# A nanobody against a plasmid stabilization protein

The target was a plasmid stabilization protein from Pseudomonadota.

Target sequence: MKLSYEFNPIAEIELEQAVEYYESLLPGKGQELLDVAEEAIDFICTHPEASECRRGNIRSKVLLPAHRWHYTIHYRIKGEMILILAFAHQKQQPYYWLSRQ

Starting nanobody, numbered sequentially along the chain: EVQLVESGGGLVQPGGSLRLSCAASGRSFSYFAMGWFRQAPGKGRELVASISRNGGSTYYPDSVEGRFTISRDNAKRMVYLQMNSLRAEDTAVYYCAASLIFSSSRSPLYWGQGTQVTVSS

Co-folded model of the target and the binder:
Amino acid sequence: MKLSYEFNPIAEIELEQAVEYYESLLPGKGQELLDVAEEAIDFICTHPEASECRRGNIRSKVLLPAHRWHYTIHYRIKGEMILILAFAHQKQQPYYWLSRQ
Amino acid sequence: EVQLVESGGGLVQPGGSLRLSCAASGRSFSYFAMGWFRQAPGKGRELVASISRNGGSTYYPDSVEGRFTISRDNAKRMVYLQMNSLRAEDTAVYYCAASLIFSSSRSPLYWGQGTQVTVSS
């Protein structure tokens, strides 16, 4: 059964910034990233416990293919809902999003 | 980022129709899914229609299904809500809203300022 999800507002802004960045490099590339992000979220909502649990109840899903996209989605399972805490570039400081609720 | 301005609200008799418009500005309109929410006096905001970024998918709750139709024109940066067979319980402030990944279970990232719709005889 597929869970519902919610974005932390900062995480959605991070995704927007990433989409705008890639679109500035090549028309259509931002759209491609958004499609890949949606696929990753669909996977998370369908298989919420398949991704590695790193800290307490926080899990991480690397965007695929990993050689093309350098982002990780960090999320928490809260009841029957997914809370997306970060859309993080892999060069960012680890756990910079940890205080997000 | 996107800025949203609604228009088209007003006073209408029960059974009548209104068409709301939402003009969007900003660099990223075509990447956003769009929705219309309403807020009746003393109630929270409720989603009444949403549409995917390319227009291929729409959603309506049962309370408005068959009466309301959302559409978008990405070339004109416009979102519309056609409201037919209006009832007194449709009286509310209507808000245009935007998110990159929009669903009925999520708070939108951007909101307009709202337009009043009043259904009364």

All structures and outcomes here were computed, and none was checked by experiment.

## The nanobody's CDR loops

The first design combined R53W in CDR2 with S99K and I101N in CDR3, and predicted affinity fell. Neither it nor the starting nanobody could be placed reliably on the target, so contacts offered no explanation. The start remained the reference, the best design so far and the base for each new substitution.

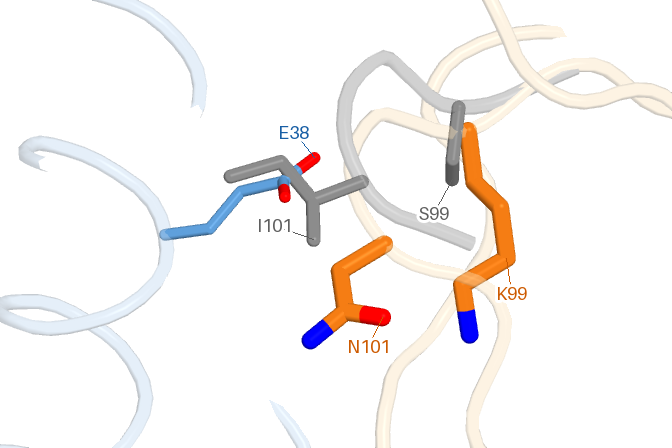
I101N and S99K with target E38, the old binder laid onto the new pose, showing old side chains in gray, new ones in orange and target residues in blue. In every panel, a dashed line is a polar contact in that particular model; the text follows the consensus of the predictions, so the two can differ.

S99V, L109A and Y110W, all in CDR3, also lowered predicted affinity. Side chains grew and shrank together, and without a dependable model of the complex their effects could not be traced.

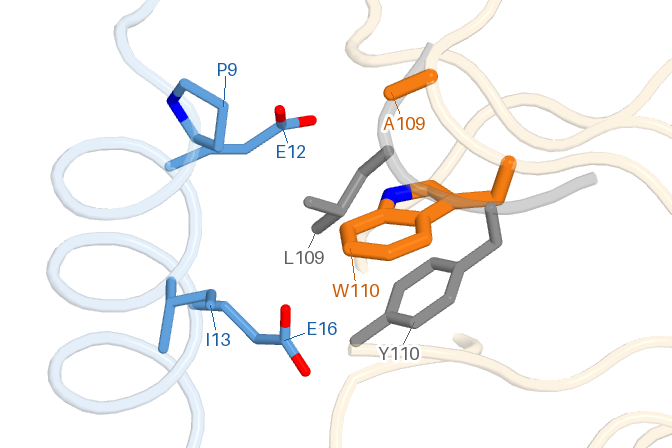
L109A and Y110W with target P9, E12, I13 and E16.

With I101S, R106I and L109I, predicted affinity fell again. CDR3 traded a hydrophobic side chain for a polar one and lost a positive charge, but its position on the target stayed uncertain.

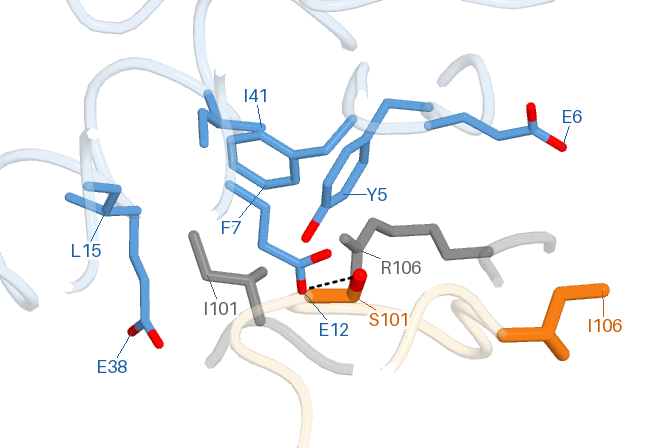
I101S and R106I with target Y5, E6, F7, E12, L15, E38 and I41.

Next came S99H, I101Q and S107K, for another fall in predicted affinity. This more polar CDR3 found no convincing binding mode either.

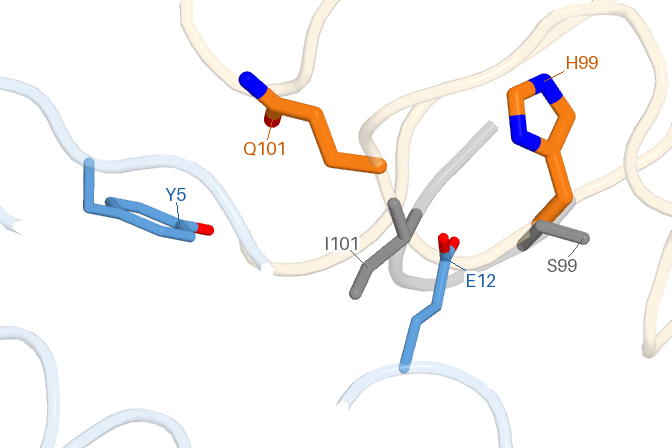
I101Q and S99H with target Y5 and E12, the old binder laid onto the new pose.

F32P, R53K and L100I, one substitution in each CDR, brought predicted affinity down. Proline restricts a loop's backbone, but the placement was too doubtful to say whether that mattered.

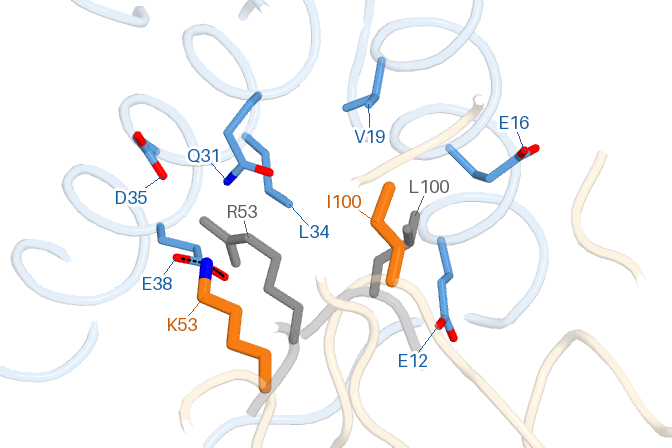
L100I and R53K with target E12, E16, V19, Q31, L34, D35 and E38.

L100I alone left predicted affinity about level and the complex unresolved. The previous loss therefore probably involved F32P or R53K. The start was still the reference.

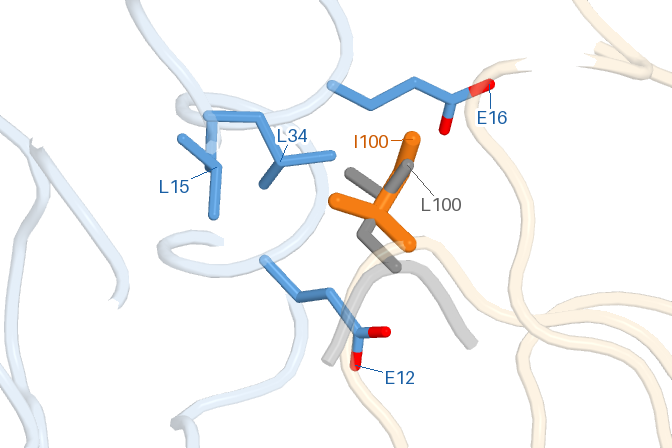
L100I with target E12, L15, E16 and L34.

Y31F, in CDR1, raised predicted affinity sharply. The nanobody now took up a well-defined position, with its F31 against target V19, E23, Q31 and L34. Phenylalanine is tyrosine without the hydroxyl, and a wholly nonpolar ring plausibly sat better beside the valine and leucine, although the start gave no reliable contacts for comparison. This design became the reference.

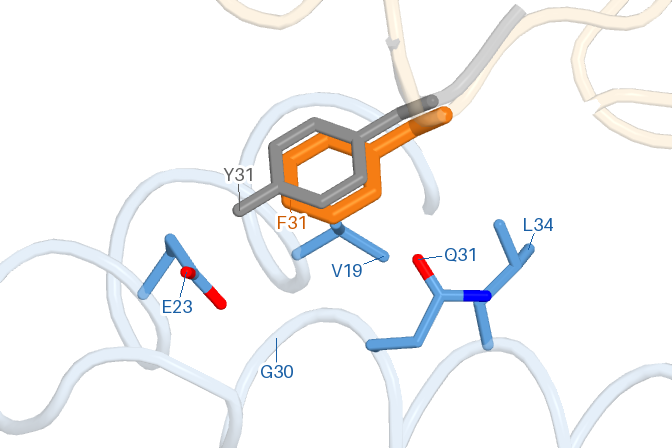
Y31F with target V19, E23, G30, Q31 and L34.

## CDR3 against the target's strand and helices

L109I produced a steep fall in predicted affinity. The nanobody's L109 had rested on target E12 and I13, in a helix, and with isoleucine the whole complex became uncertain. The two side chains are isomers, but isoleucine branches nearer the backbone, so shape may have mattered here as well as hydrophobicity.

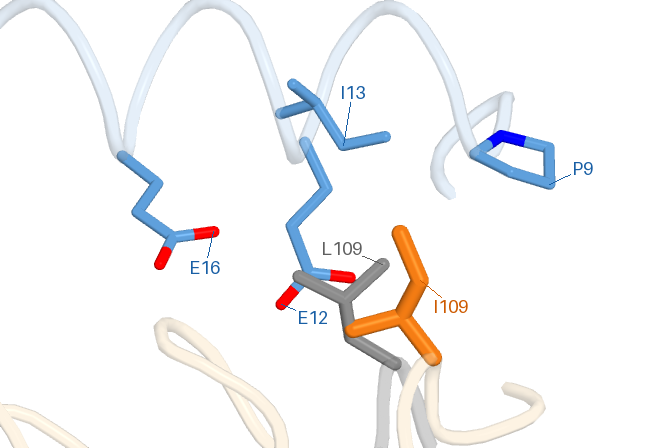
L109I with target P9, E12, I13 and E16.

Predicted affinity fell with I101A. The nanobody's I101 had reached target Y5, F7, L15 and E38, spanning strand and helices, whereas alanine reached only Y5. Elsewhere, nanobody S99 gained a hydrogen bond to target E12, and nanobody R27 lost its salt bridge to target E20. A methyl group was probably too small to cover this largely hydrophobic patch.

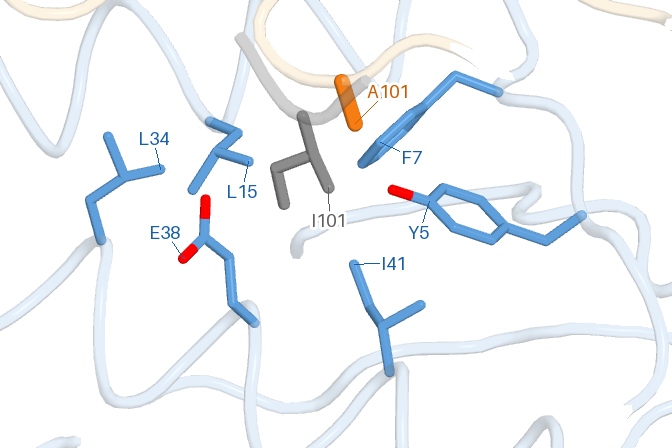
I101A with target Y5, F7, L15, L34, E38 and I41.

A design carrying S30Q, R106N and L109H had lower predicted affinity. Nanobody position 30 lost its faint touch on target Q31. Position 106 gave up a salt bridge to target E6, instead lying against E6 and hydrogen bonding to the F7 backbone, while the new histidine still met target E12 and I13. Nanobody F31 and S99 added contacts with target G30 and E12, respectively. These mixed changes singled out no cause.

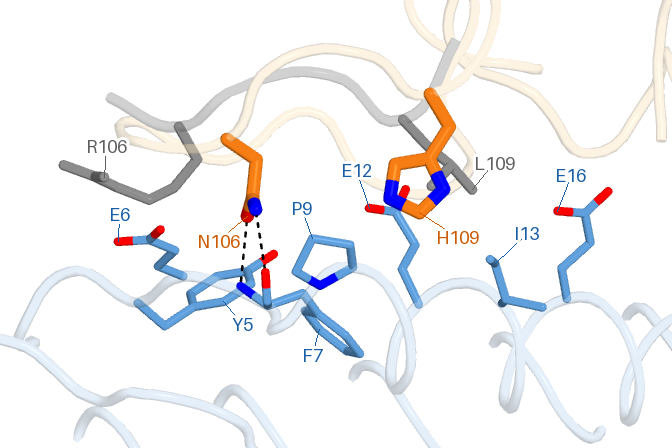
L109H and R106N with target Y5, E6, F7, P9, E12, I13 and E16.

S99R cut predicted affinity heavily. The nanobody's serine had only grazed target E12, and although arginine might have paired with that glutamate, the model no longer settled on a binding mode. Crowding was a plausible reason, consistent with the earlier losses in designs carrying lysine, valine or histidine here, though those had other substitutions too.

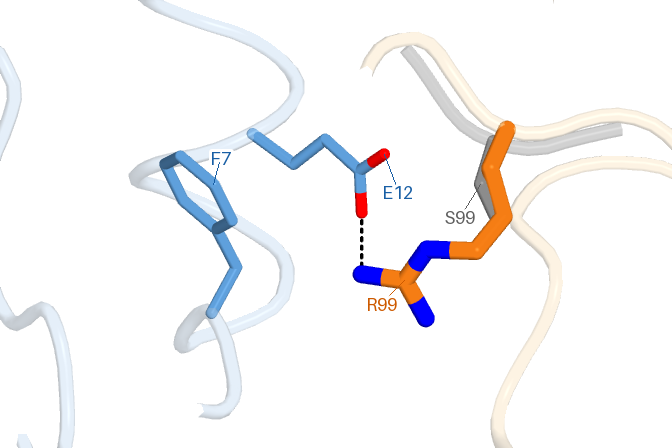
S99R with target F7 and E12.

I101F made little difference to predicted affinity. The ring kept the isoleucine's contacts and extended to target L34 and I41, and nanobody S99 gained a hydrogen bond to target E12. The patch thus had room for an aromatic side chain, but wider contact did not itself bring a gain. The Y31F design remained the reference.

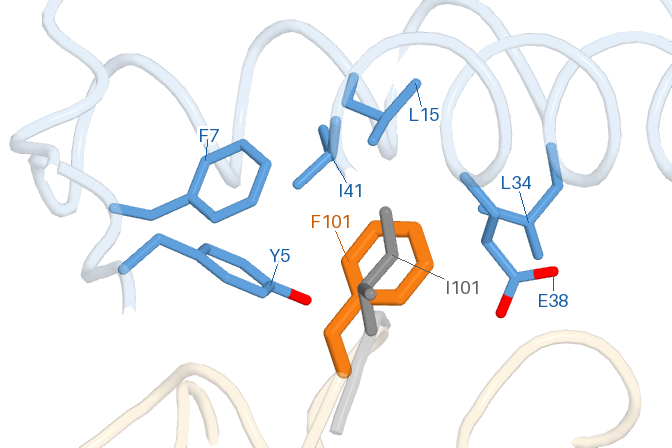
I101F with target Y5, F7, L15, L34, E38 and I41.

## The polar surface around the hydrophobic patch

When I101F was joined by F32Y and R106S, predicted affinity rose. The nanobody's F32 had simply leaned on target E16, and tyrosine added a hydrogen bond to it, as suits a hydroxyl beside a carboxylate. Nanobody F101 covered target F7, L15, L34, E38 and I41. Serine at 106 replaced the salt bridge to target E6 with a hydrogen bond to the F7 backbone, while nanobody E1 lost its backbone hydrogen bonds to target E16 and E20.

Since I101F alone had been neutral, the gain probably depended on one or both of the other substitutions, perhaps acting with it. All three passed into the new reference.

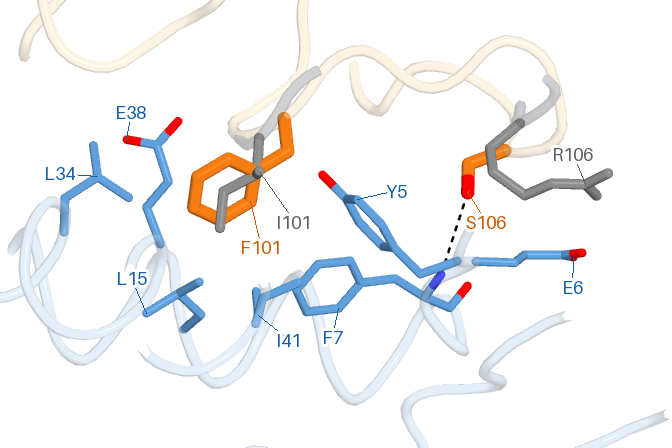
I101F and R106S with target Y5, E6, F7, L15, L34, E38 and I41.

Y32L, R53K and S105G together lowered predicted affinity. Leucine could not hydrogen bond to target E16 and hardly reached it. Lysine still lay on target L34 but lacked the arginine's salt bridges to D35 and E38, and glycine only brushed target E6. Nanobody S103 also lost its hydrogen bond to the target Y5 backbone. New hydrogen bonds from nanobody E1 and S28 to the target's acidic helix apparently did not make up for these losses.

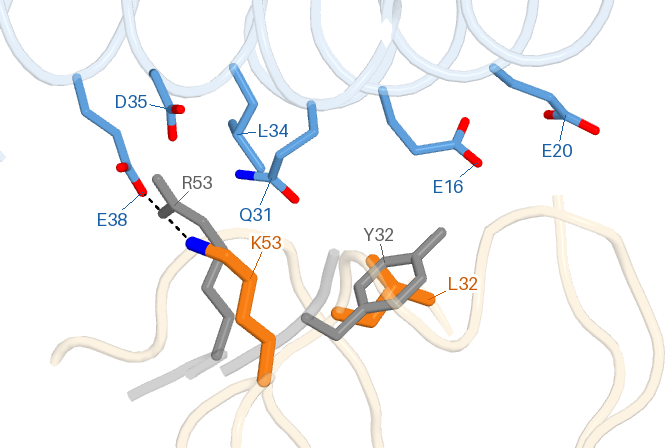
R53K and Y32L with target E16, E20, Q31, L34, D35 and E38.

For R53I, F102L and S107P, predicted affinity rose. Isoleucine also gave up the salt bridges to target D35 and E38, keeping only a light touch on Q31 and L34, so those charge pairs were dispensable in this combination. Nanobody position 102 made no lasting contact before or after, and the proline just reached target E12.

Elsewhere, nanobody E1 regained its backbone hydrogen bonds to target E16 and E20, and nanobody F31 shifted from target E23 to E20. Hydrogen bonds from nanobody L100 to target E12 and from nanobody S103 to the target Y5 backbone disappeared. The contacts did not clearly explain the gain; proline may have stiffened CDR3, but it was never tested alone. This design became the reference.

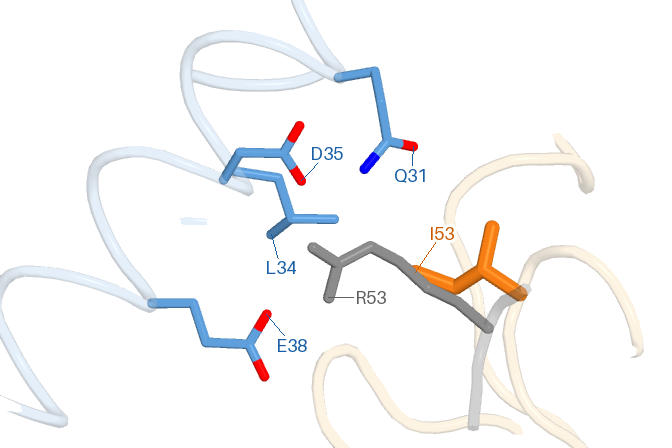
R53I with target Q31, L34, D35 and E38.

## Contacts around target Y5 and E16

I53Y, S104G and Y110F sent predicted affinity far down, and the complex could no longer be modelled with confidence. In the reference, nanobody I53 had been peripheral, S104 had lain on target Y5 and hydrogen bonded to it through the backbone, and Y110 had hydrogen bonded to target E16. Phenylalanine lacked the hydroxyl for that bond, glycine may have loosened the loop, and the bulk at 53 could also have contributed.

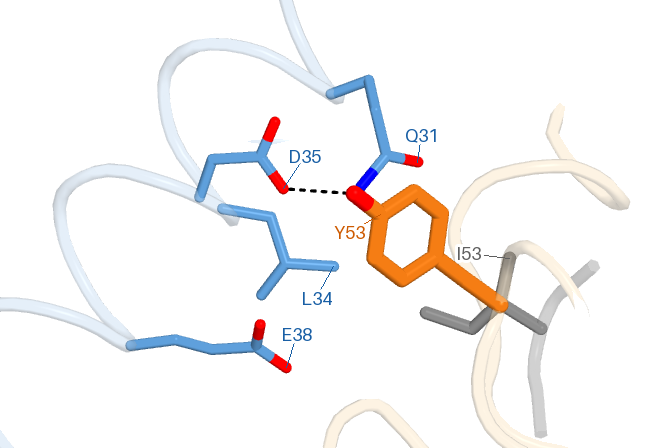
I53Y with target Q31, L34, D35 and E38.

A large fall in predicted affinity followed Y32M, S103T and Y110Q, again with no trustworthy placement. Both nanobody tyrosines had pressed on target E16 and hydrogen bonded to it, with Y32 also bonding to E20. Their flexible replacements were unlikely to reproduce that pairing of ring and hydroxyl. Threonine also added a methyl group where nanobody S103 had fitted against target Y5.

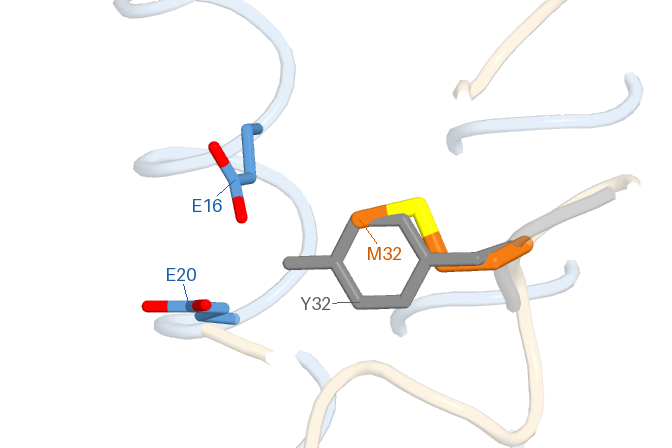
Y32M with target E16 and E20.

With Y32K, S103W and S105E, predicted affinity dropped steeply and the binding mode became unclear. Lysine offered a charge complementary to target E16 and E20 but removed the tyrosine ring. Nanobody S103 and S105 had both hydrogen bonded to target Y5, the latter through backbone pairing and its own hydroxyl. Tryptophan may have crowded this strand, and glutamate may have been repelled by target E6.

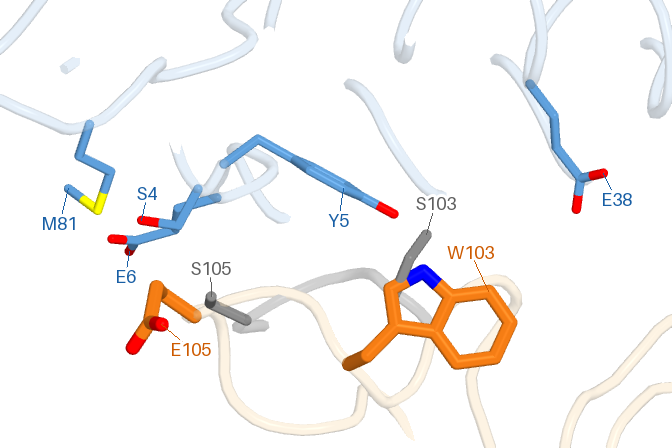
S105E and S103W with target S4, Y5, E6, E38 and M81.

Y32F, F101S and S104T caused a large fall in predicted affinity, leaving no reliable model of the complex. Nanobody position 32 lost the hydroxyl that had bonded to target E16 and E20, and position 104 gained a branch beside target Y5. Serine at 101 could hardly have covered the hydrophobic patch as phenylalanine had. That echoed I101A, although the three effects could not be separated.

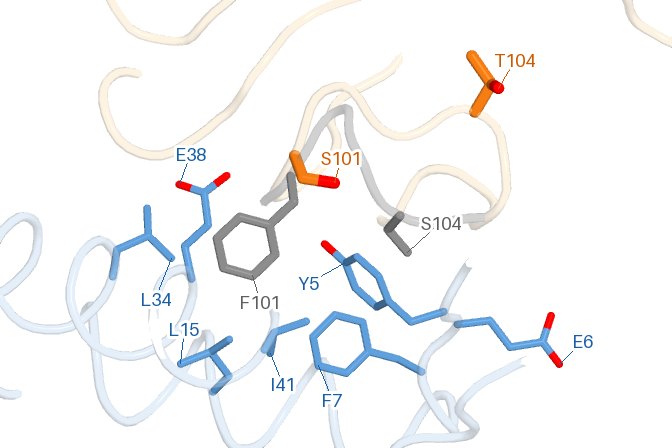
F101S and S104T with target Y5, E6, F7, L15, L34, E38 and I41, the variant laid onto the earlier design's pose.

## The assembled interface

The best design overall carried Y31F, F32Y, R53I, I101F, F102L, R106S and S107P. Its predicted affinity was far above that of the start, and its interface was modelled with confidence.

Final sequence: EVQLVESGGGLVQPGGSLRLSCAASGRSFSFYAMGWFRQAPGKGRELVASISINGGSTYYPDSVEGRFTISRDNAKRMVYLQMNSLRAEDTAVYYCAASLFLSSSSPPLYWGQGTQVTVSS

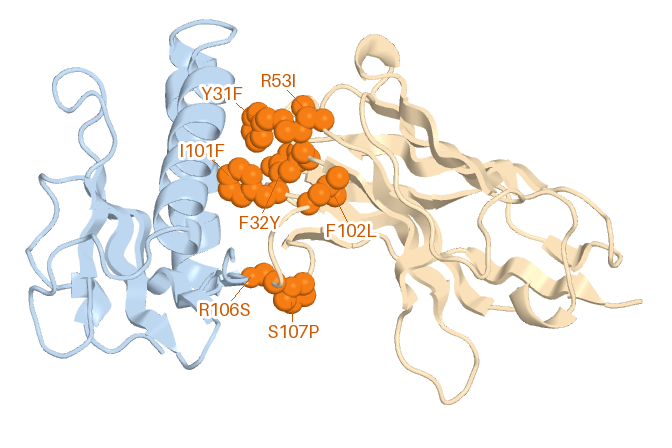
The final complex, with the target in pale blue, the nanobody in pale orange and side chains that differ from the start as orange spheres.

The predictions favored a hydrophobic core. This meant phenylalanine at nanobody position 31 against target V19, the only substitution that helped on its own, and isoleucine or phenylalanine at 101 over the patch around target F7 and L15. Beside them, nanobody L100 lay on target L15, E16 and L34, and L109 on target E12.

Around that core, the favored side chains were neutral hydrogen bonders: tyrosines at nanobody positions 32 and 110 facing target E16, and serines at 103 to 106 along the target strand from Y5 to F7. This evidence was weaker, since it came from combined substitutions.

The predictions argued against a tiny side chain at 101, arginine at 99 and isoleucine at 109, and more tentatively against replacing those tyrosines or serines. Acidic as this target surface was, the best design needed neither of the arginines at 53 and 106.